Tuning a nanobody against a PspA/IM30 family protein

The starting design is a nanobody with this sequence: DVQLVESGGGLVQAGGSLRLSCAASGFTLSDYQMYWGRQAPGKGREWVSGIISRGGKTAYASSVKGRFTISRDNAKNTLYLQMNNLKPEDTALYYCARVDLSGGPELYWGQGTQVTVSS

Its target is a PspA/IM30 family protein, or possibly one domain of it: MFGFIFGWGRKIRKLRKKWDRLREKALKKNEPLKSTILVKMDQIENNLRTLEERRSIARVERARLAKEIEIDLEGVKAMVKTKDEEFLQQQKVQTIRKQ

Co-folded model of the target and the binder:
Amino acid sequence: MFGFIFGWGRKIRKLRKKWDRLREKALKKNEPLKSTILVKMDQIENNLRTLEERRSIARVERARLAKEIEIDLEGVKAMVKTKDEEFLQQQKVQTIRKQ
Amino acid sequence: DVQLVESGGGLVQAGGSLRLSCAASGFTLSDYQMYWGRQAPGKGREWVSGIISRGGKTAYASSVKGRFTISRDNAKNTLYLQMNNLKPEDTALYYCARVDLSGGPELYWGQGTQVTVSS
């Protein structure tokens, strides 16, 4: 019983530390990647604050939200490693589906 | 299906103005960060401007700041780029793009509209 409670607190603190470190890296990027990443990070922080501040979240929903934050932070980690020229040169083009 | 169609390009004299349009279909434009980019002959694609938040905050490349204005009309699902005081170095194929962050940073570009600025 106590292990579940303390385990979640430690996990939330680790997620916050990762968010903080990635934000420092994001602030060093050039536009457009800097602003693109920071908007995503603000969305992640809303979810992170929910975990940090809400005491009555059901255990299942807490686990789901923590996993969502984890996945999103891995995405941000990839973004901060991407160079602006690599980002802009992606060859994915929207095409009309042929009928 | 997602589609971006640029228009409004053309030939203009230096110092002139053009307004580009990007008609979006298959998604709600205001739900996404949107960019304008450009590609001059023999060069890589360059970012020009973006609407970078749901609140509509804008950003510009230093080379166009003060001359270009990005905007959107949510009722028409259309993105715009007003280009003033055009210079020959602005000659390029101009693209709009939707930014997709669901699985990582991905850009979905339109087909482009040509802008040619003569001296």
């Amino acid at each position: 019983m106590f292990g579940f409670i303390f385990g979640w607190g430690r996990k939330i603190r680790k997620l916050r530390k990762k968010w903080d470190r990635l934000r420092e890296k994001a602030l060093k990027k050039n536009e457009p990647l800097k602003s693109t990443i920071l908007v995503k990070m603000d969305q992640i922080e809303n979810n992170l604050r929910t975990l940090e501040e809400r005491r009555s979240i059901a255990r299942v929903e807490r686990a789901r939200l923590a996993k969502e934050i984890e996945i999103d932070l891995e995405g941000v980690k990839a973004m901060v490693k991407t160079k602006d020229e690599e980002f802009l040169q992606q060859q994915k083009v929207q095409t009309i589906r042929k009928q | 299906d997602v589609q971006l169609v640029e228009s409004g390009g053309g030939l203009v004299q230096a110092g002139g103005s053009l307004r580009l349009s990007c008609a979006a279909s298959g998604f709600t434009l205001s739900d996404y960060q949107m960019y304008w980019g450009r590609q001059a002959p023999g060069k890589g694609r360059e970012w020009v401007s973006g609407i970078i938040s749901r609140g509509g905050k804008t950003a510009y490349a230093s080379s166009v700041k003060g001359r270009f204005t990005i905007s959107r009309d949510n009722a028409k699902n259309t993105l715009y780029l007003q280009m003033n005081n055009l210079k020959p170095e602005d000659t390029a194929l101009y693209y709009c793009a939707r930014v997709d962050l669901s699985g990582g940073p991905e850009l979905y570009w339109g087909q482009g509209t040509q802008v040619t600025v003569s001296s």

Residues are numbered sequentially along each chain, not by an antibody scheme. The nanobody's binding loops, CDR1 to CDR3, rest against a helical target surface that includes T36, K40, M79 and F87, while CDR3 and the framework also meet the target loop from Q90 to Q94. All structures and binding outcomes here are computed predictions, and none has been measured.

1. What happens when the binder takes the swap Q33->L in CDR1? The design ranks better, and the swap is carried forward. Glutamine hydrogen-bonds to target T36, whereas leucine gives up those bonds, stays against T36 and also reaches target V39. A nonpolar side chain probably suits the methyl groups on this stretch of helix.

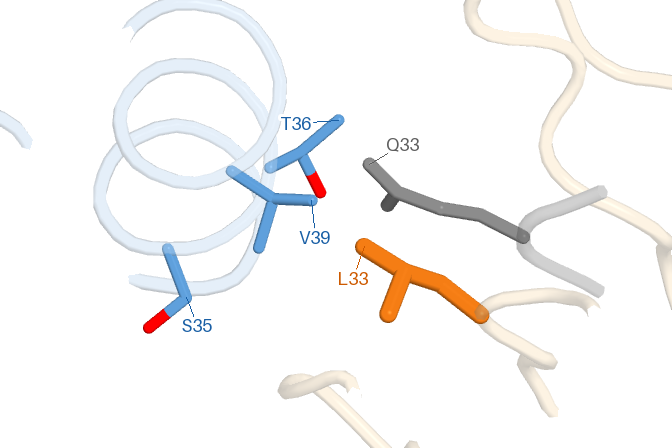
Q33->L beside target S35, T36 and V39, with the old side chain gray, the new one orange and target residues blue. Only one of the repeated predictions is pictured each time, with dashes for its possible hydrogen bonds; the text follows the consensus of the predictions, so the two can differ.

2. Does reversing a charge in CDR3 with E106->R matter? The ranking hardly moves, so glutamate stays. Its salt bridge to target K92 gives way to glancing contact with target F87, Q90 and K92. Either the bridge is worth little, or new contacts from binder L101 and P105 to target K40 offset its loss.

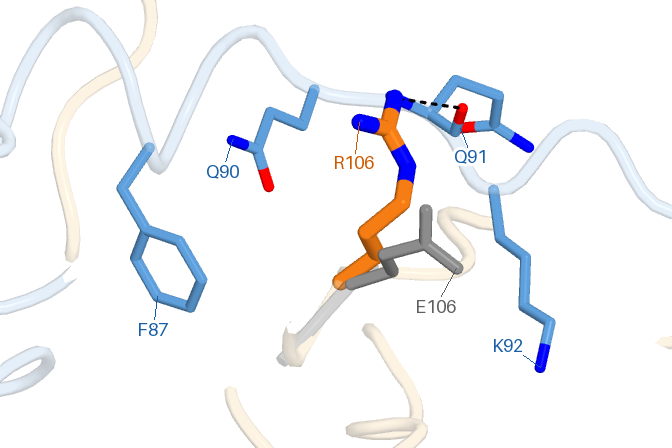
E106->R near target F87, Q90, Q91 and K92.

3. How does L29->F in CDR1 fare? It brings a large predicted loss. Neither side chain holds a lasting contact with the target, so the cause is probably indirect. The ring may disturb the loop, and elsewhere binder I52 leaves target S35 while binder R45 and L101 lose hydrogen bonds.

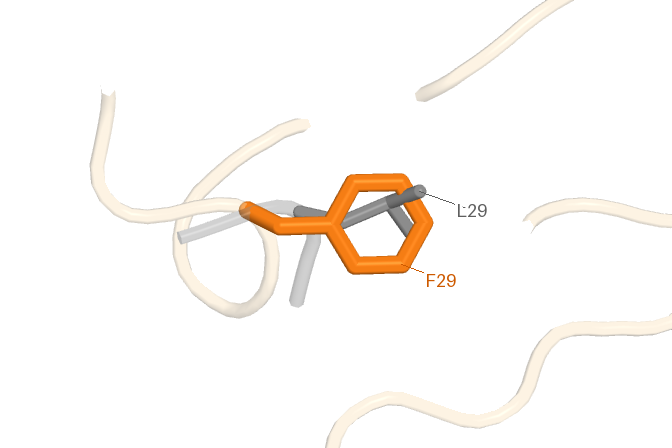
L29->F, with the old binder laid onto the new pose and no target residue close enough to draw.

4. What does an aromatic ring do in CDR3, with L107->F? The variant ranks far worse. Phenylalanine still lies against target F87 and L88 and adds Q90, but the main-chain hydrogen bond to target K92 disappears. The extra bulk may hold the two backbones apart.

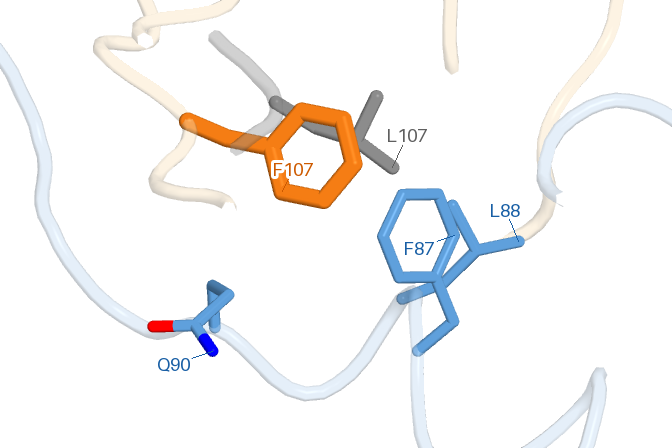
L107->F beside target F87, L88 and Q90.

5. Is anything changed by removing a side chain in CDR2, with S53->G? The predicted effect is neutral, and serine is retained. Both residues only graze target V39, which suggests that the hydroxyl contributes little.

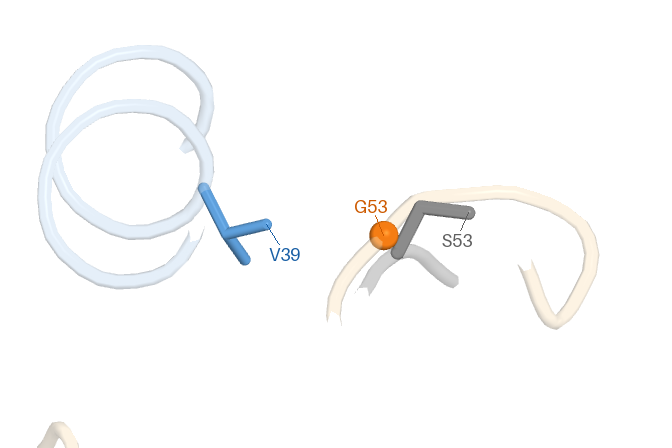
S53->G near target V39.

6. What follows from V99->Q in CDR3? The result is a far poorer predicted binder. Valine only brushes target T36, and the variant cannot be placed reliably, so its contacts offer no explanation. A compact residue here may support the shape of the loop.

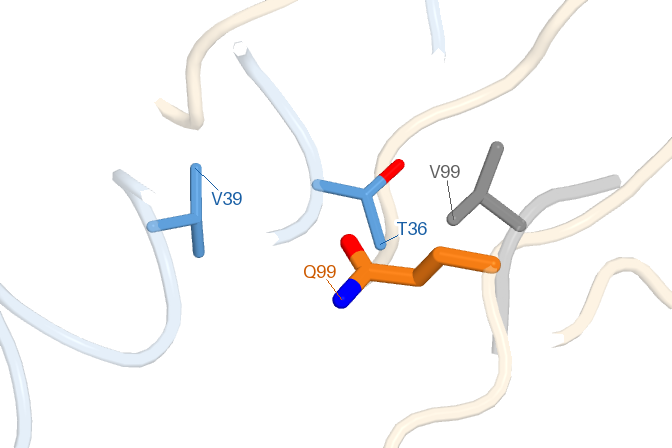
V99->Q with target T36 and V39.

7. How does the polar swap L107->Q turn out? It is predicted to destabilize the complex greatly. Glutamine touches target F87 and hydrogen-bonds to its backbone, but loses leucine's contact with target L88 and the main-chain bond to K92. An amide seems a poor substitute on this hydrophobic patch.

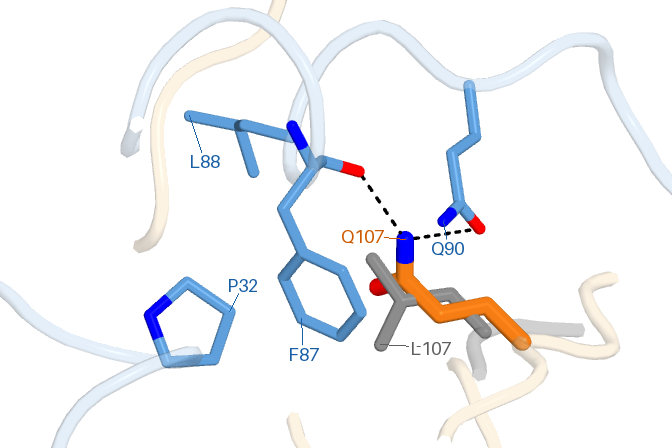
L107->Q among target P32, F87, L88 and Q90.

8. And if the swap is V99->H? This too ranks far worse. Valine's light touch on target T36 gives way to a complex with no dependable arrangement. Histidine and glutamine are both larger and more polar than valine, so either property could be responsible.

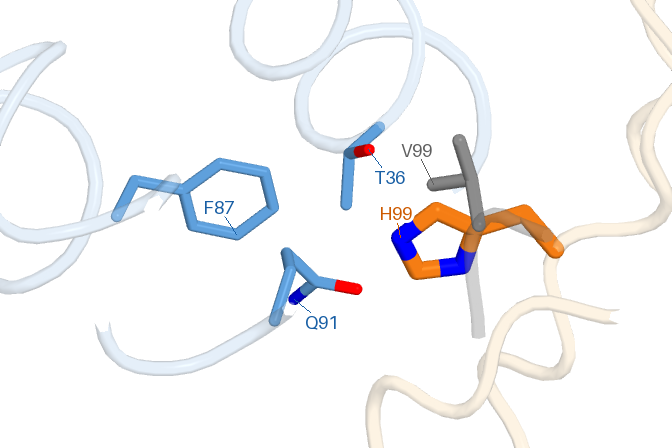
V99->H with target T36, F87 and Q91.

9. Does adding a small side chain in CDR2, with G55->S, make a difference? The design ranks about the same, and glycine remains. Neither residue engages the target consistently, and the other contacts are unchanged.

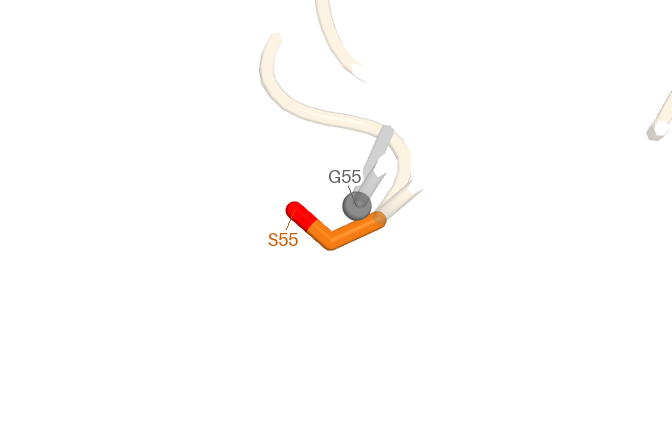
G55->S, with no target residue near enough to draw.

10. What comes of the largest side chain, in L107->W? The predicted effect is strongly negative. Tryptophan keeps target F87 and L88 and even hydrogen-bonds to Q91, but the main-chain bond to target K92 goes, as do the bonds from binder W109 to the target backbone. The new contact apparently cannot repay that disruption.

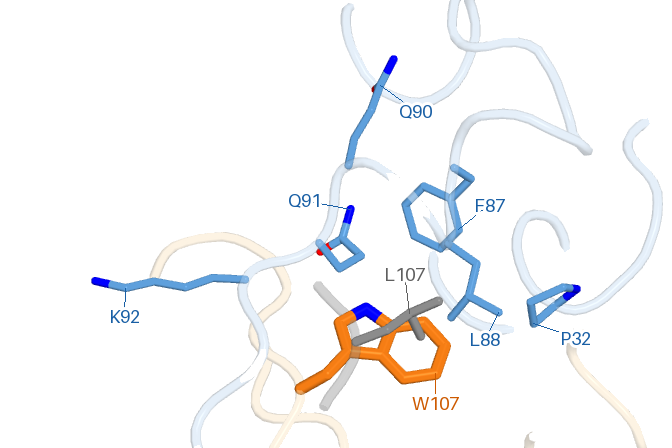
L107->W beside target F87, L88, Q91 and K92.

11. How does the binder respond to a negative charge, with L33->D? It ranks far worse than the best design so far. Leucine rests against target T36 and V39, while the aspartate variant finds no trustworthy binding position. Burying a charge against that largely nonpolar spot is likely to be costly.

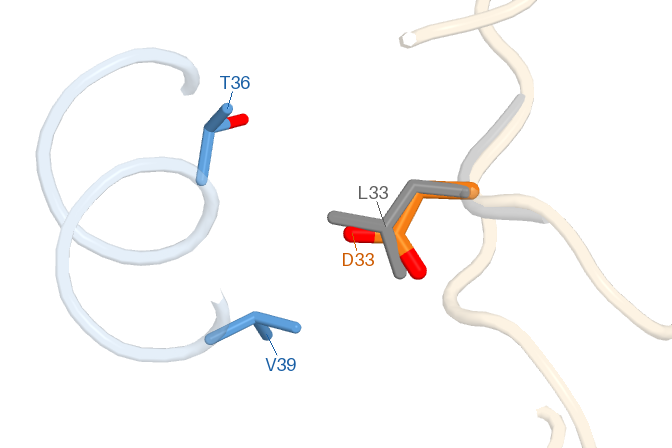
L33->D, with the variant laid onto the earlier design's pose near target T36 and V39.

12. What about exchanging the CDR3 proline, with P105->F? This is a predicted gain, and the variant becomes the best design so far. Proline touches target T36 and M79. Phenylalanine keeps both, extends to target I37, K40, V76 and F87, and makes a backbone hydrogen bond to Q90. The ring appears to fill a mostly hydrophobic pocket between the helices.

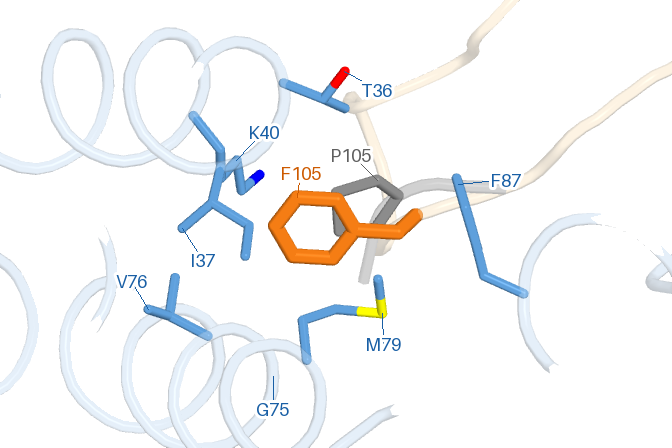
P105->F among target T36, I37, K40, V76, M79 and F87.

13. Where does F105->V leave the design? It suffers a large predicted loss. Valine still meets target T36, M79 and F87, but not I37, K40 or V76, and the bond to Q90 is gone. It is hydrophobic, yet probably too short to fill the pocket.

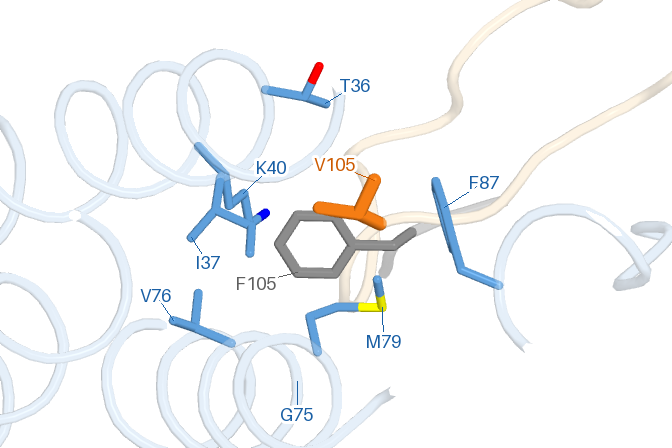
F105->V among target T36, I37, K40, V76, M79 and F87.

14. What is the effect of Y35->R in CDR1? The swap is predicted to destabilize the complex severely. Tyrosine nestles against target P32, F87 and L88 and hydrogen-bonds to T36, whereas with arginine no reliable pose emerges. A flexible, charged side chain presumably cannot replace that combination of ring and hydroxyl.

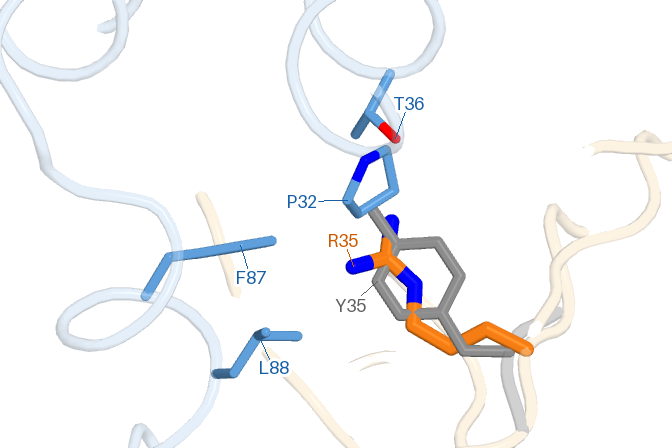
Y35->R, with the variant laid onto the earlier design's pose near target P32, T36, F87 and L88.

15. How does L107->Y compare with the best design so far? It ranks far worse. Tyrosine contacts target F87, L88 and Q91 but loses the backbone bonds to Q90 and K92, and the binder moves on the target. Taken with the other swaps here, this suggests a site that needs both leucine's modest size and its nonpolar character.

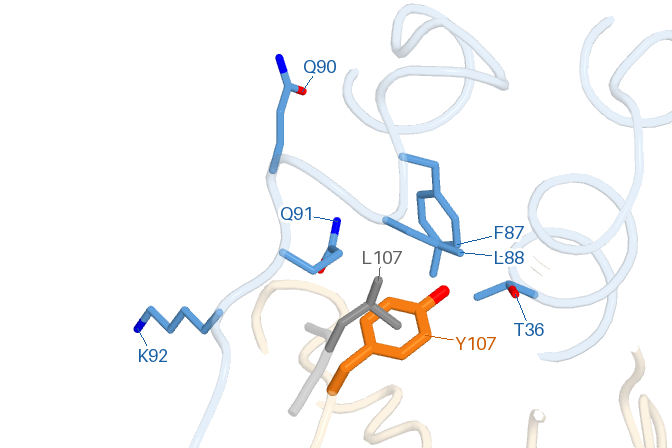
L107->Y beside target F87, L88, Q90, Q91 and K92.

16. What does the swap F105->L give? It gives a much poorer predicted binder. Leucine retains target M79 and F87 and the bond to Q90, but lets go of T36, I37 and K40. It seems to cover only one side of the pocket.

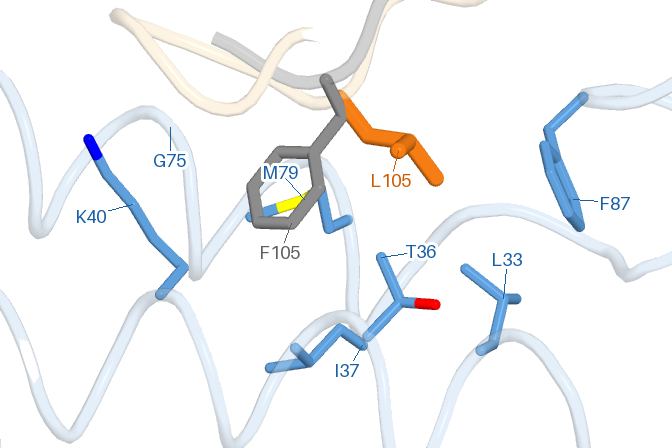
F105->L among target T36, I37, K40, M79 and F87.

17. And a longer, flexible side chain, with F105->M? Again the predicted loss is large. Methionine reaches target I37, K40, V76 and M79, but misses T36, F87 and the bond to Q90. Of the residues tried, only phenylalanine appears broad enough to span the whole pocket.

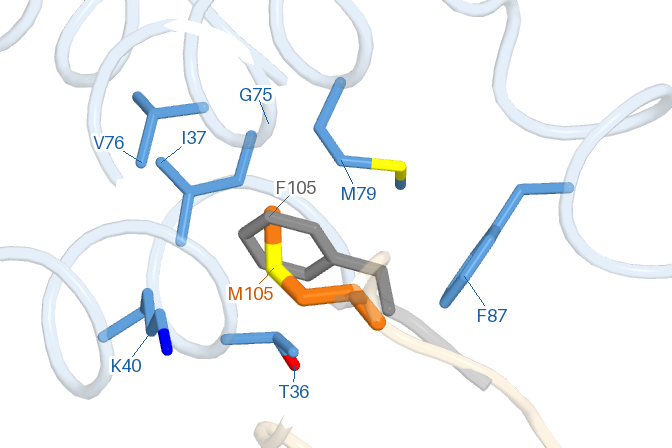
F105->M among target T36, I37, K40, V76, M79 and F87.

18. How does I52->H in CDR2 play out? Its predicted effect is sharply negative. Isoleucine leans on target S35, while histidine sits against target V39 instead, and binder L33 loses its own contact with V39. Binder Y35 and F105 also shed contacts, so the disturbance may spread into the core.

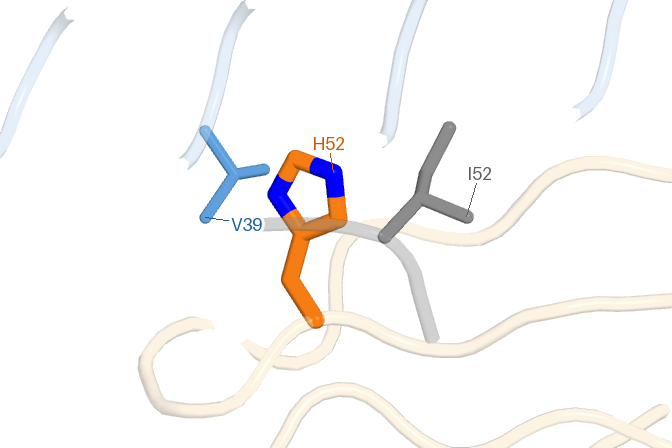
I52->H near target V39, with the old binder laid onto the new pose.

19. What happens next door with S53->M? The design ranks worse. Serine only skims target V39 and methionine settles against it, but binder L33 loses V39 and binder I52 moves there from target S35. Since glycine is tolerated here, the likely trouble is added bulk competing with the neighbours.

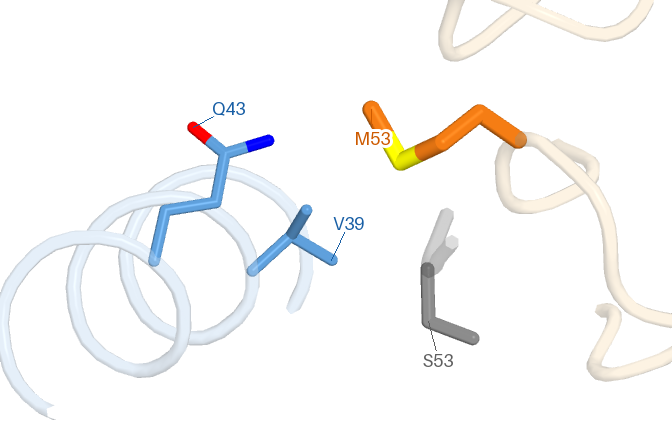
S53->M near target V39 and Q43, with the old binder laid onto the new pose.

The best design overall carries Q33->L and P105->F, ranks far better than the start and has a confidently predicted interface. Its sequence is: DVQLVESGGGLVQAGGSLRLSCAASGFTLSDYLMYWGRQAPGKGREWVSGIISRGGKTAYASSVKGRFTISRDNAKNTLYLQMNNLKPEDTALYYCARVDLSGGFELYWGQGTQVTVSS

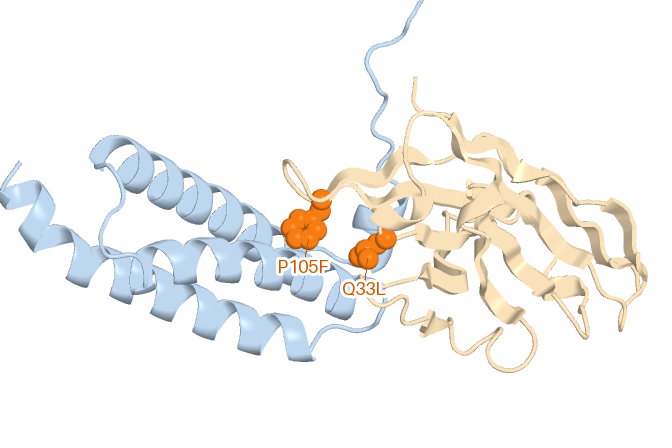
The final complex, with the target pale blue, the binder pale orange and the side chains changed by Q33->L and P105->F as orange spheres.

Against this target, the predictions favor well-fitted hydrophobic side chains on the helices, together with backbone hydrogen bonds along the adjoining loop. Binder position 105 does best with a phenylalanine spanning the pocket from target T36 and I37 to M79 and F87. Binder position 33 favors leucine against target T36 and V39, and position 107 favors leucine against target F87 and L88, with its main chain bonded to target K92. Binder Y35, I52, V99 and L29 are worth keeping, although few alternatives are tested and the last two make little or no target contact. Framework residues R45, W47 and W109 also line the modelled interface, but no swap tests them.

The predictions are indifferent to the small swaps at binder positions 53 and 55 and to the charge reversal at 106. They advise against aspartate at 33 or arginine at 35, aromatic rings or an amide at 107, smaller nonaromatic residues at 105, larger polar residues at 99, and CDR2 side chains that crowd target V39.